# Reshaping a nanobody against a TetR family regulator

Our starting design was a nanobody that sat across the helices and an adjoining loop of its target, a bacterial transcriptional regulator of the TetR family.

The target sequence: MTTARRSDATRAAILEAARERFATDGYERATIRAIARDAGIDPSMVMRYYGNKEGLFAAASEIEVDLPELGGLPAQHIGAVLVGHFLERWERDDVLTGMLRVAVTNEAGAERMREIFAAQLGPVTRGVCPDPAEAPQRAALVASQILGMALSRYVLRFPPAVEMTPEEIVAWLSPTVQRYLTAETP

The starting nanobody: DVQLVESGGGLVQAGGSLGLSCAASGTISRIIIMGWYRQAPGKQREMVATSVYGYLTVYADSAKGRFTISRDNAKNTVYLQMNSLKPEDTAVYYCNYYEEGPSGSLTDYWGQGTQVTVSS

Structure prediction before any mutation:
Amino acid sequence: MTTARRSDATRAAILEAARERFATDGYERATIRAIARDAGIDPSMVMRYYGNKEGLFAAASEIEVDLPELGGLPAQHIGAVLVGHFLERWERDDVLTGMLRVAVTNEAGAERMREIFAAQLGPVTRGVCPDPAEAPQRAALVASQILGMALSRYVLRFPPAVEMTPEEIVAWLSPTVQRYLTAETP
Amino acid sequence: DVQLVESGGGLVQAGGSLGLSCAASGTISRIIIMGWYRQAPGKQREMVATSVYGYLTVYADSAKGRFTISRDNAKNTVYLQMNSLKPEDTAVYYCNYYEEGPSGSLTDYWGQGTQVTVSS
Repeated sequence: MTTARRSDATRAAILEAARERFATDGYERATIRAIARDAGIDPSMVMRYYGNKEGLFAAASEIEVDLPELGGLPAQHIGAVLVGHFLERWERDDVLTGMLRVAVTNEAGAERMREIFAAQLGPVTRGVCPDPAEAPQRAALVASQILGMALSRYVLRFPPAVEMTPEEIVAWLSPTVQRYLTAETP
Repeated sequence: DVQLVESGGGLVQAGGSLGLSCAASGTISRIIIMGWYRQAPGKQREMVATSVYGYLTVYADSAKGRFTISRDNAKNTVYLQMNSLKPEDTAVYYCNYYEEGPSGSLTDYWGQGTQVTVSS
């Protein structure tokens, strides 16, 4: 077995142990030492591959957003379904919030967040927007509203953002997101 | 196998009130939209009121101020309270649900409809 294949097996073992530990203990309580022990690997190897707990979390996290197929919906509801879906996903657990925290300071986390949003919003936006060539830009604007809401409410915890009900958030954001998705002109 | 069953339709005089309900039989995992549509003779089906995720309620202009949609997520049931009814509200009223499947696919369900007749 080549050194590259052995390294791949080691990385896979570390990531699997990390996923289990983060799910069991949560981000704050999970430690590199415990994860390394679970994987049967020296903690220094984990640190060499992933740098720190943030980098390991970014690499290990399996984030499933799984937006519904928006093209089958009544057109006037597309923005509300999208905002409501992300809000429910953020409320389900703390994985997306943890990734957002990591993404602002860690390049692997940022790349992972870019991949998630491109995969989730790109196809959906292309399916509903008037000009498919504009889909990347429209999707980026949609992402900015979702990420801004999440950052304010779940990470920075601005009191007005925390105090809004889910109903208020959807009511205010949905028309804006709808406009980015389906408006003919700016 | 999911079936939607409307109830509460009937004959009412102009200015009166009527409450519709729609319940799902069978197992539904995640309903993201519950709504009411209507179709008058010779016209296309039109939205009356919808509830999106239970977070946002949308009404047709013709329904605003007179109709109220509500939902009970625990029972997978949606309601439509119709007040100040007019003869032009006469139609077959349909409930409509959108269910999100595990892969993000959407399945829409439609009831058989309940007749609402508003006499002048």

Residues were numbered sequentially along each chain, with no antibody scheme. The nanobody's CDR2 lay on the target's helices, gathering around His77 and reaching across to Val170. CDR3 followed the target's stretch from Pro68 to Pro74, while Arg30 of CDR1 formed a salt bridge with target Glu88.

All structures and outcomes here came from computational predictions of each variant's interface, not from measurements. Each candidate was compared with its parent, the best design up to that point.

## Y53N, Y55F and Y98D

We begin with Y53N, Y55F and Y98D. In CDR2, Tyr53 had hydrogen-bonded to target His85, and Tyr55 had spanned target Gly84 and Val170. In CDR3, Tyr98 had rested on target Leu73 and Pro74.

This candidate was a far poorer predicted binder and could not be placed reliably. A charge beside nonpolar residues may have hurt, but the three changes were not separated.

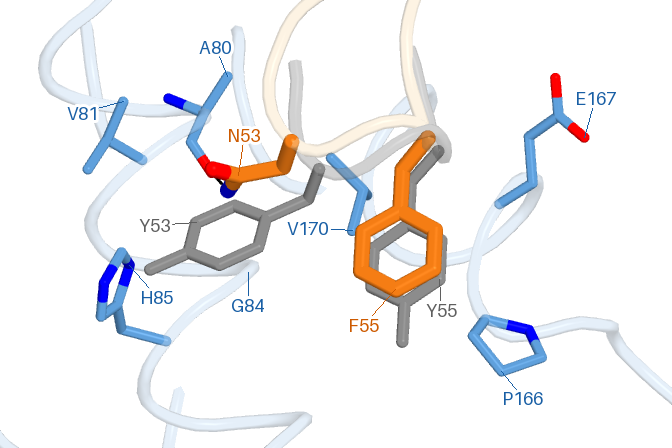
Y55F and Y53N near target Gly84, His85 and Val170, with old side chains gray, new ones orange and target residues blue. Throughout, dashed lines are the polar contacts of just the one model drawn; a bond that most other predictions lack is treated as absent in the text.

## Y98K

Y98K changed only the CDR3 tyrosine that covered target Leu73 and Pro74. The candidate underperformed in silico, and its position on the target became uncertain. That hydrophobic patch probably suited a broad ring better than a flexible, charged chain.

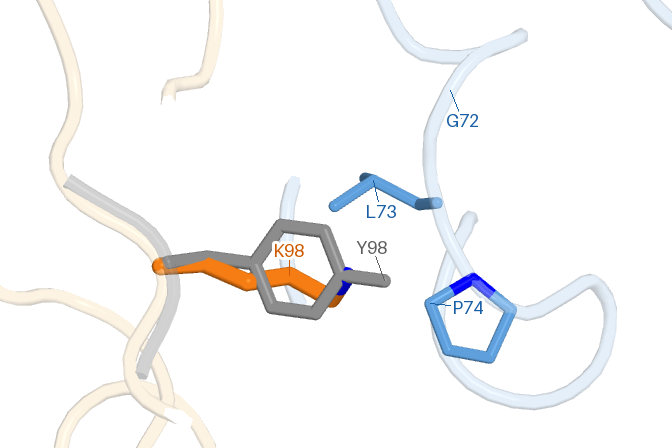
Y98K, laid onto the parent's pose, beside target Gly72, Leu73 and Pro74.

## Y53N

Now take Y53N alone. The binder's tyrosine had touched target Val81, Gly84 and Glu88, besides its hydrogen bond to His85. The modelled interface improved greatly, and this candidate became the parent.

Asn53 only grazed target Val81 and Gly84, while binder Glu100 took up a hydrogen bond to target His85. Perhaps the smaller residue let the loops settle differently, though the contacts hardly explained so large a gain.

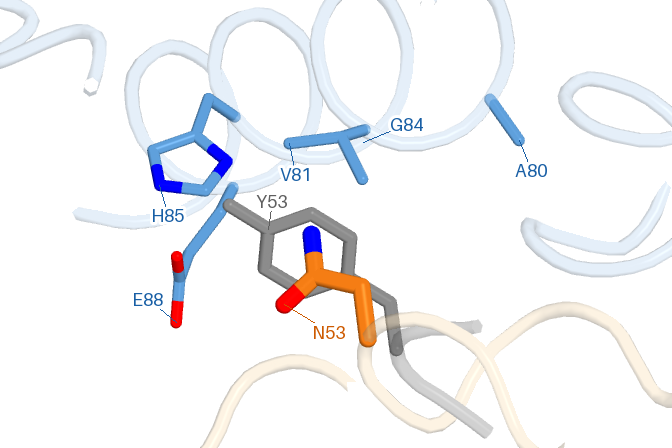
Y53N facing target Val81, Gly84, His85 and Glu88.

## R30K, V52I and G104N

R30K, V52I and G104N altered all three CDRs. Binder Arg30 had paired with target Glu88, Val52 had touched target His77 and Ala80, and Gly104 had shared a backbone hydrogen bond with target Glu69.

Predicted binding was about the same, so the parent stayed. The salt bridge and backbone bond survived, Ile52 added target Val81, and Asn104 added target Asp66 and Leu67. Extra contact brought no net benefit.

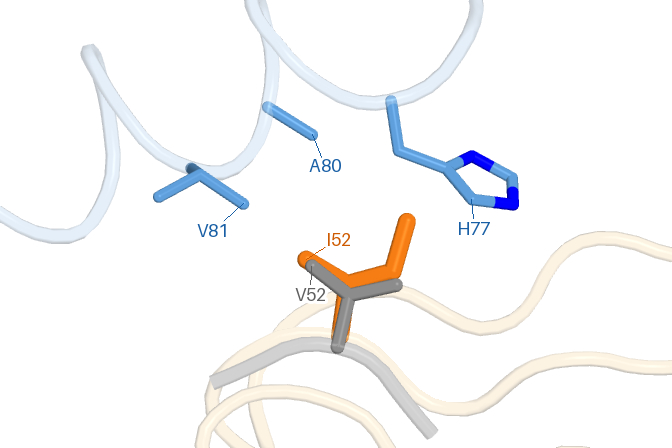
V52I beside target His77, Ala80 and Val81.

## I32W

I32W enlarged a CDR1 residue that had only brushed target Pro68, Leu73, Val81 and His85. The result was a poorer predicted binder. Tryptophan pressed against Pro68, Val81 and His85, but binder Glu100 lost its hydrogen bond to that histidine. The bulky ring may have disturbed its neighbours as it filled the space.

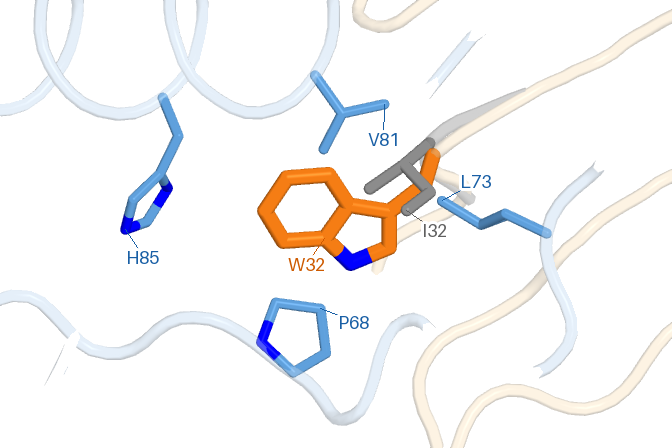
I32W among target Pro68, Leu73, Val81 and His85.

## L56K and Y98V

L56K replaced a CDR2 leucine lying on target Ala171, and Y98V replaced the ring over target Leu73 and Pro74. The modelled interface deteriorated sharply, leaving no dependable arrangement to inspect. Either change could have cost hydrophobic packing, one by adding charge and the other by shortening reach.

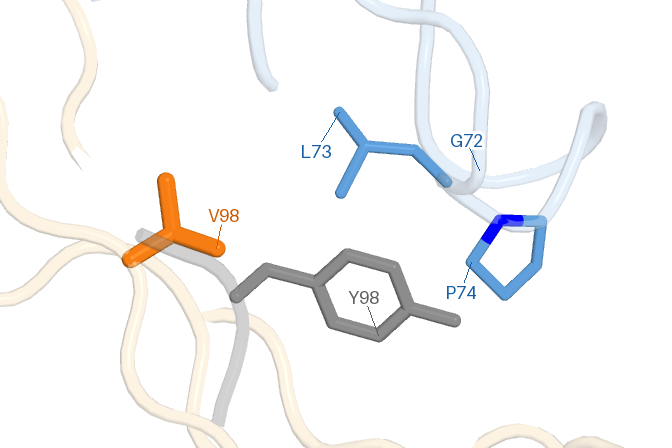
Y98V near target Gly72, Leu73 and Pro74.

## L106D

In CDR3, L106D changed a leucine nestled against target Pro68, Gly72 and Leu73. This candidate underperformed badly in silico, with no trustworthy placement. The likely cause was the cost of stripping water from a carboxylate on a surface that offered no compensating charge.

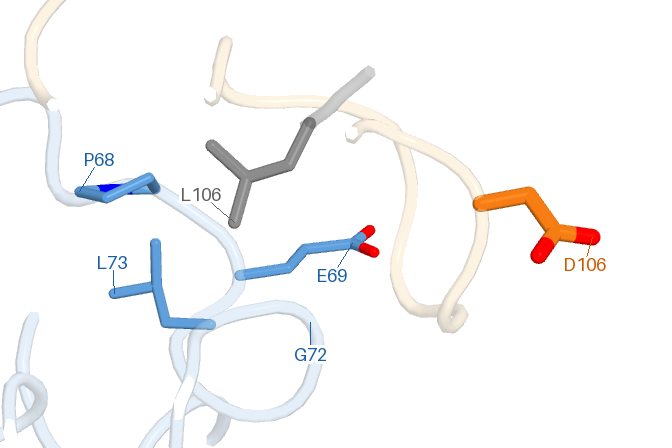
L106D, superimposed on the parent's pose, near target Pro68, Glu69, Gly72 and Leu73.

## G54D

G54D gave a side chain to a CDR2 glycine that had scarcely reached target Glu167. The modelled interface was essentially unchanged, and the parent was kept. Aspartate stayed just as peripheral, probably leaving water to screen the two negative charges.

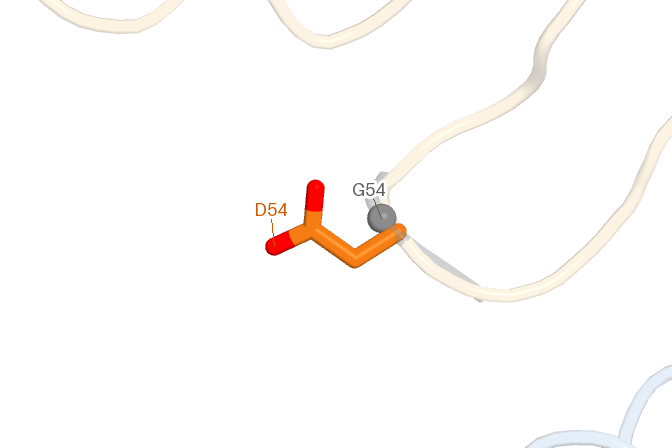
G54D, with no target residue close enough to draw.

## Y55K and G104L

Next came Y55K and G104L. Binder Tyr55 had lain against target Gly84, Pro166, Glu167 and Val170, and Gly104 had held the backbone of target Glu69. The pair made a much poorer predicted binder.

Lys55 lost Gly84 but retained the others. Leu104 kept the backbone bond and added target Asp66 and Leu67. Losing a ring that bridged two helices seemed the likelier cause, although neither change was tested alone.

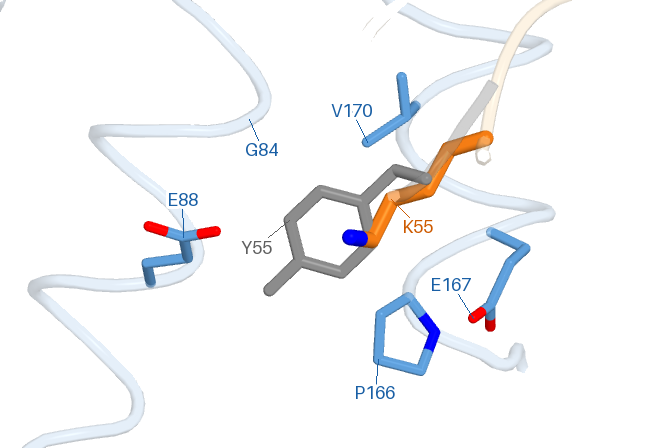
Y55K amid target Gly84, Pro166, Glu167 and Val170.

## V52I and E100Q

V52I extended the CDR2 valine on target His77 and Ala80. E100Q neutralised the CDR3 glutamate that touched target Pro68 and hydrogen-bonded to His85. The candidate outperformed its parent in silico, and both changes were carried forward.

Ile52 reached target Val81, while Gln100 kept Pro68 and switched its hydrogen bond to the backbone of target Asp66. Binder Tyr55 also gained target Leu87. A neutral amide plausibly suited this acidic loop, but the credit could not be divided.

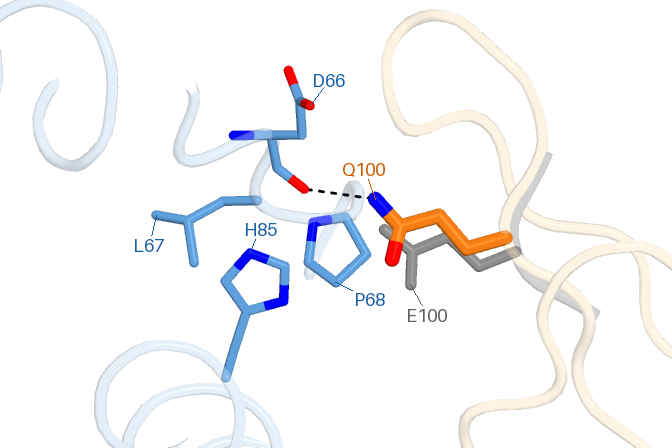
E100Q near target Asp66, Pro68 and His85.

## G104N

G104N now appeared by itself, at the CDR3 glycine bonded to target Glu69. In silico, it performed on a par with the parent and was not kept. Asparagine added contact with target Asp66 and preserved the hydrogen bond, presumably because that bond used only backbone atoms.

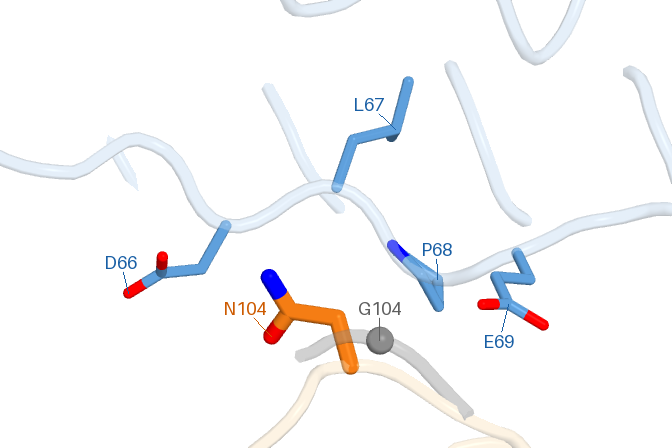
G104N along the target loop from Asp66 to Glu69.

## G104N and S105G

Here G104N was paired with S105G. Binder Gly104 had bonded to the backbone of target Glu69, which Ser105 had merely skimmed. The modelled interface held steady, and the parent remained. Asn104 again kept the bond and met target Asp66, while Gly105 stayed marginal, suggesting that the serine had contributed little.

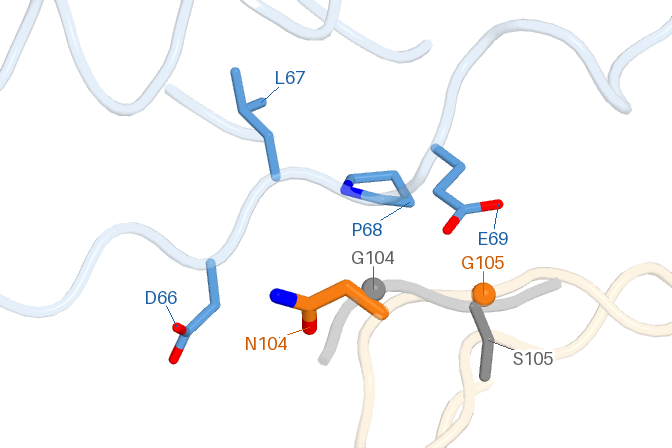
G104N and S105G beside target Asp66, Pro68 and Glu69.

## I52L and L56Y

Back in CDR2, I52L changed the residue on target His77, Ala80 and Val81, and L56Y the one on target Val170 and Ala171. The modelled interface deteriorated.

Leu52 retained only His77, while Tyr56 added Ala80. Binder Ile33 and Thr50 lost, respectively, their packing and hydrogen bond with target His77. Different branching, added bulk or both may have unsettled the fit around that histidine.

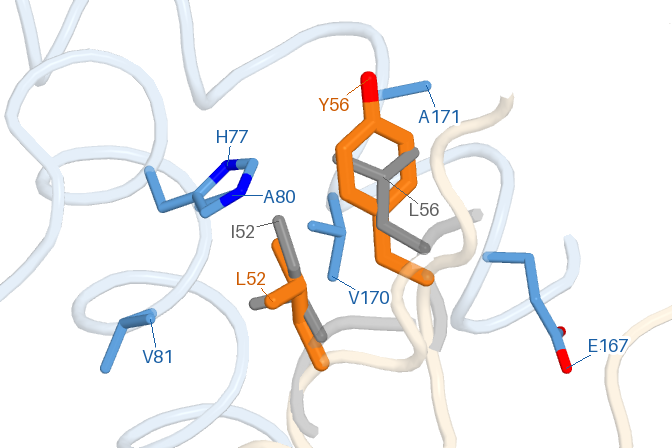
I52L and L56Y near target His77, Ala80, Val81, Val170 and Ala171.

## S105D

S105D placed an acid at the CDR3 serine that lightly touched target Glu69. The candidate was neither a better nor a poorer predicted binder, and was set aside. Aspartate made equally little contact, so its charge probably remained in solvent.

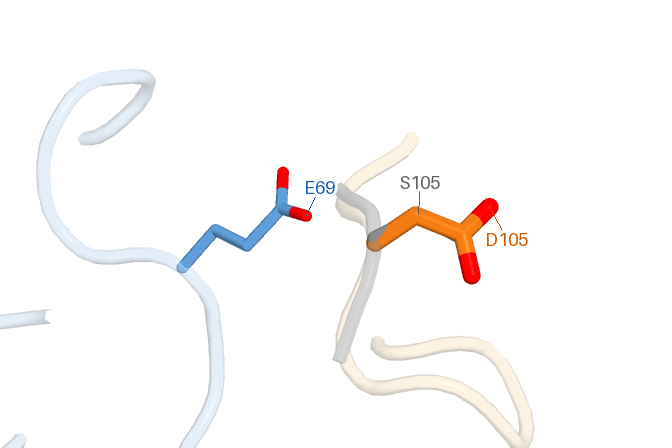
S105D beside target Glu69.

## N53Y and G54T

N53Y restored the CDR2 tyrosine where asparagine now rested on target Gly84, and G54T replaced the glycine at the fringe of target Glu167. The candidate roughly matched the parent in silico and did not replace it.

Tyr53 recovered its original contacts, including the hydrogen bond to target His85, while Thr54 stayed peripheral. Asparagine's earlier advantage apparently depended on the surrounding sequence.

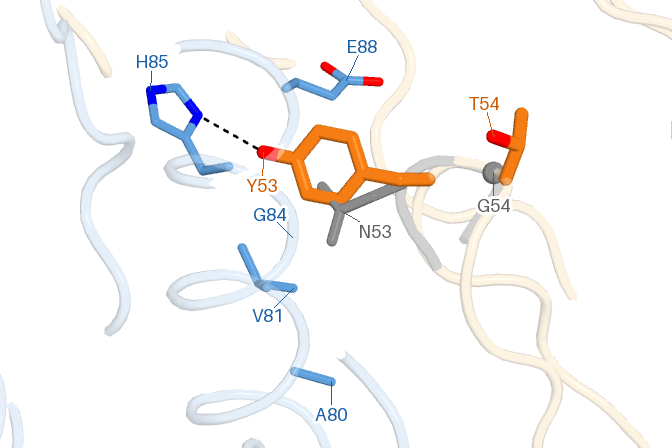
N53Y and G54T with target Val81, Gly84, His85 and Glu88.

## N53Y, T57S and L106V

N53Y was then combined with T57S and L106V. Binder Asn53 had touched target Gly84, Thr57 had no lasting partner, and Leu106 had covered target Pro68, Gly72 and Leu73. This was a better predicted binder, and it became the parent.

Tyr53 met target Val81 and Gly84 and hydrogen-bonded to His85. Ser57 stayed clear, and Val106 kept target Gly72 and Leu73. In CDR1, Ile32 gained target Val81 and Ile33 gained target Pro74, although Arg30 lost its salt bridge. A shift toward closer hydrophobic packing may have helped, but no single change could claim it.

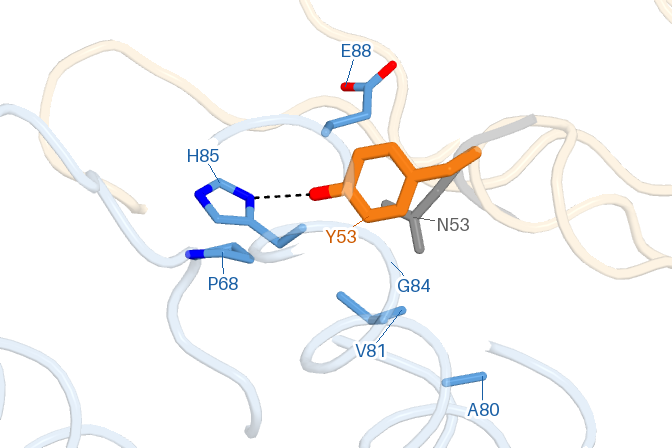
N53Y near target Pro68, Val81, Gly84 and His85.

## Q100L, G101R and V106I

Q100L, G101R and V106I all fell in CDR3. Gln100 had bonded to target Asp66 and touched Pro68, Gly101 had no stable contact, and Val106 had sat on target Gly72 and Leu73. Predicted binding hardly moved, so the parent stood.

Leu100 kept only Pro68, Arg101 found no partner, and Ile106 matched valine's contacts. Binder Arg30 regained its salt bridge as Ile32 lost packing, so gains and losses may have cancelled.

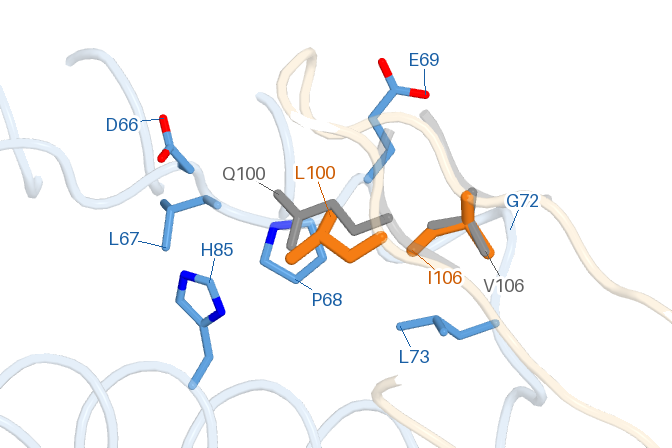
V106I and Q100L near target Asp66, Pro68, Gly72 and Leu73.

## L56P and G104D

L56P replaced the CDR2 leucine on target Val170 and Ala171, and G104D the CDR3 glycine bonded to target Glu69. The candidate underperformed severely in silico, and its placement was unreliable. Proline may have distorted CDR2, or the target's acidic loop may have repelled aspartate.

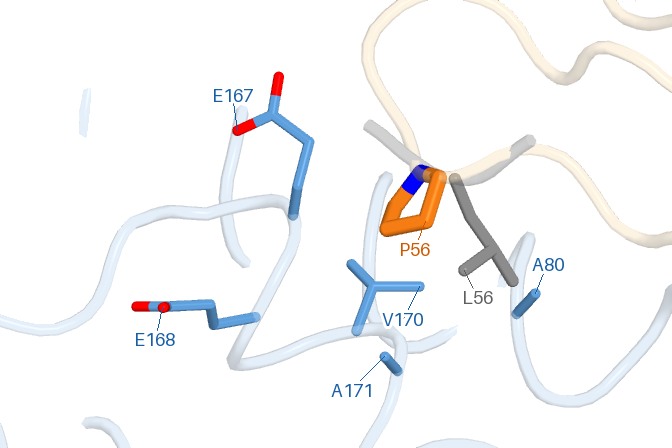
L56P near target Ala80, Val170 and Ala171.

## The resulting design and what the target favored

The best design overall carried V52I, T57S, E100Q and L106V, with tyrosine back at position 53. It was a far better predicted binder than the start, with a confidently modelled interface.

Its sequence: DVQLVESGGGLVQAGGSLGLSCAASGTISRIIIMGWYRQAPGKQREMVATSIYGYLSVYADSAKGRFTISRDNAKNTVYLQMNSLKPEDTAVYYCNYYEQGPSGSVTDYWGQGTQVTVSS

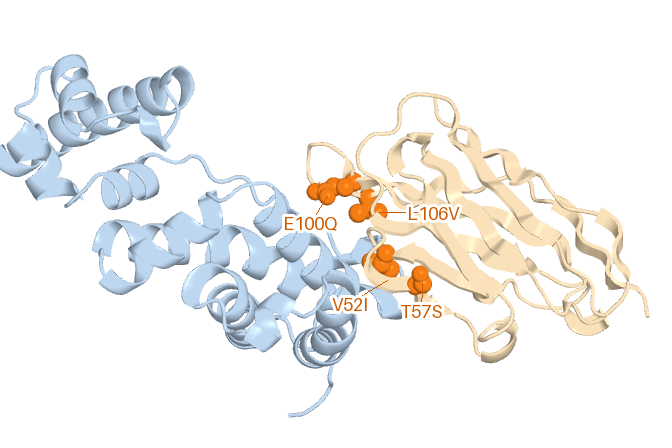
The whole final complex, with the target pale blue, the binder pale orange and side chains that differ from the start as orange spheres.

So what did this target want? The predictions favored a closely fitted, mostly hydrophobic face. Binder Ile33, Thr50, Ile52 and Val58 surrounded target His77, with threonine supplying a hydrogen bond. Aromatic Tyr55 bridged the helices, and aliphatic Leu56 covered target Val170 and Ala171. Target Leu73 was best served by the ring of binder Tyr98 and a branched, nonpolar residue at 106.

Along the target's acidic loop, the favored design made hydrogen bonds to the backbone through binder Gln100 and Gly104. Binder position 53 accepted tyrosine or asparagine according to context, and peripheral positions 54 and 105 tolerated even a negative charge.

The predictions disfavored tryptophan at binder position 32, lysine at 98 and aspartate at 106. With less certainty, because other changes came along, they also argued against leucine at 52, lysine at 55, and lysine, tyrosine or proline at 56. Above all, they favored keeping charged side chains off the target's nonpolar patches.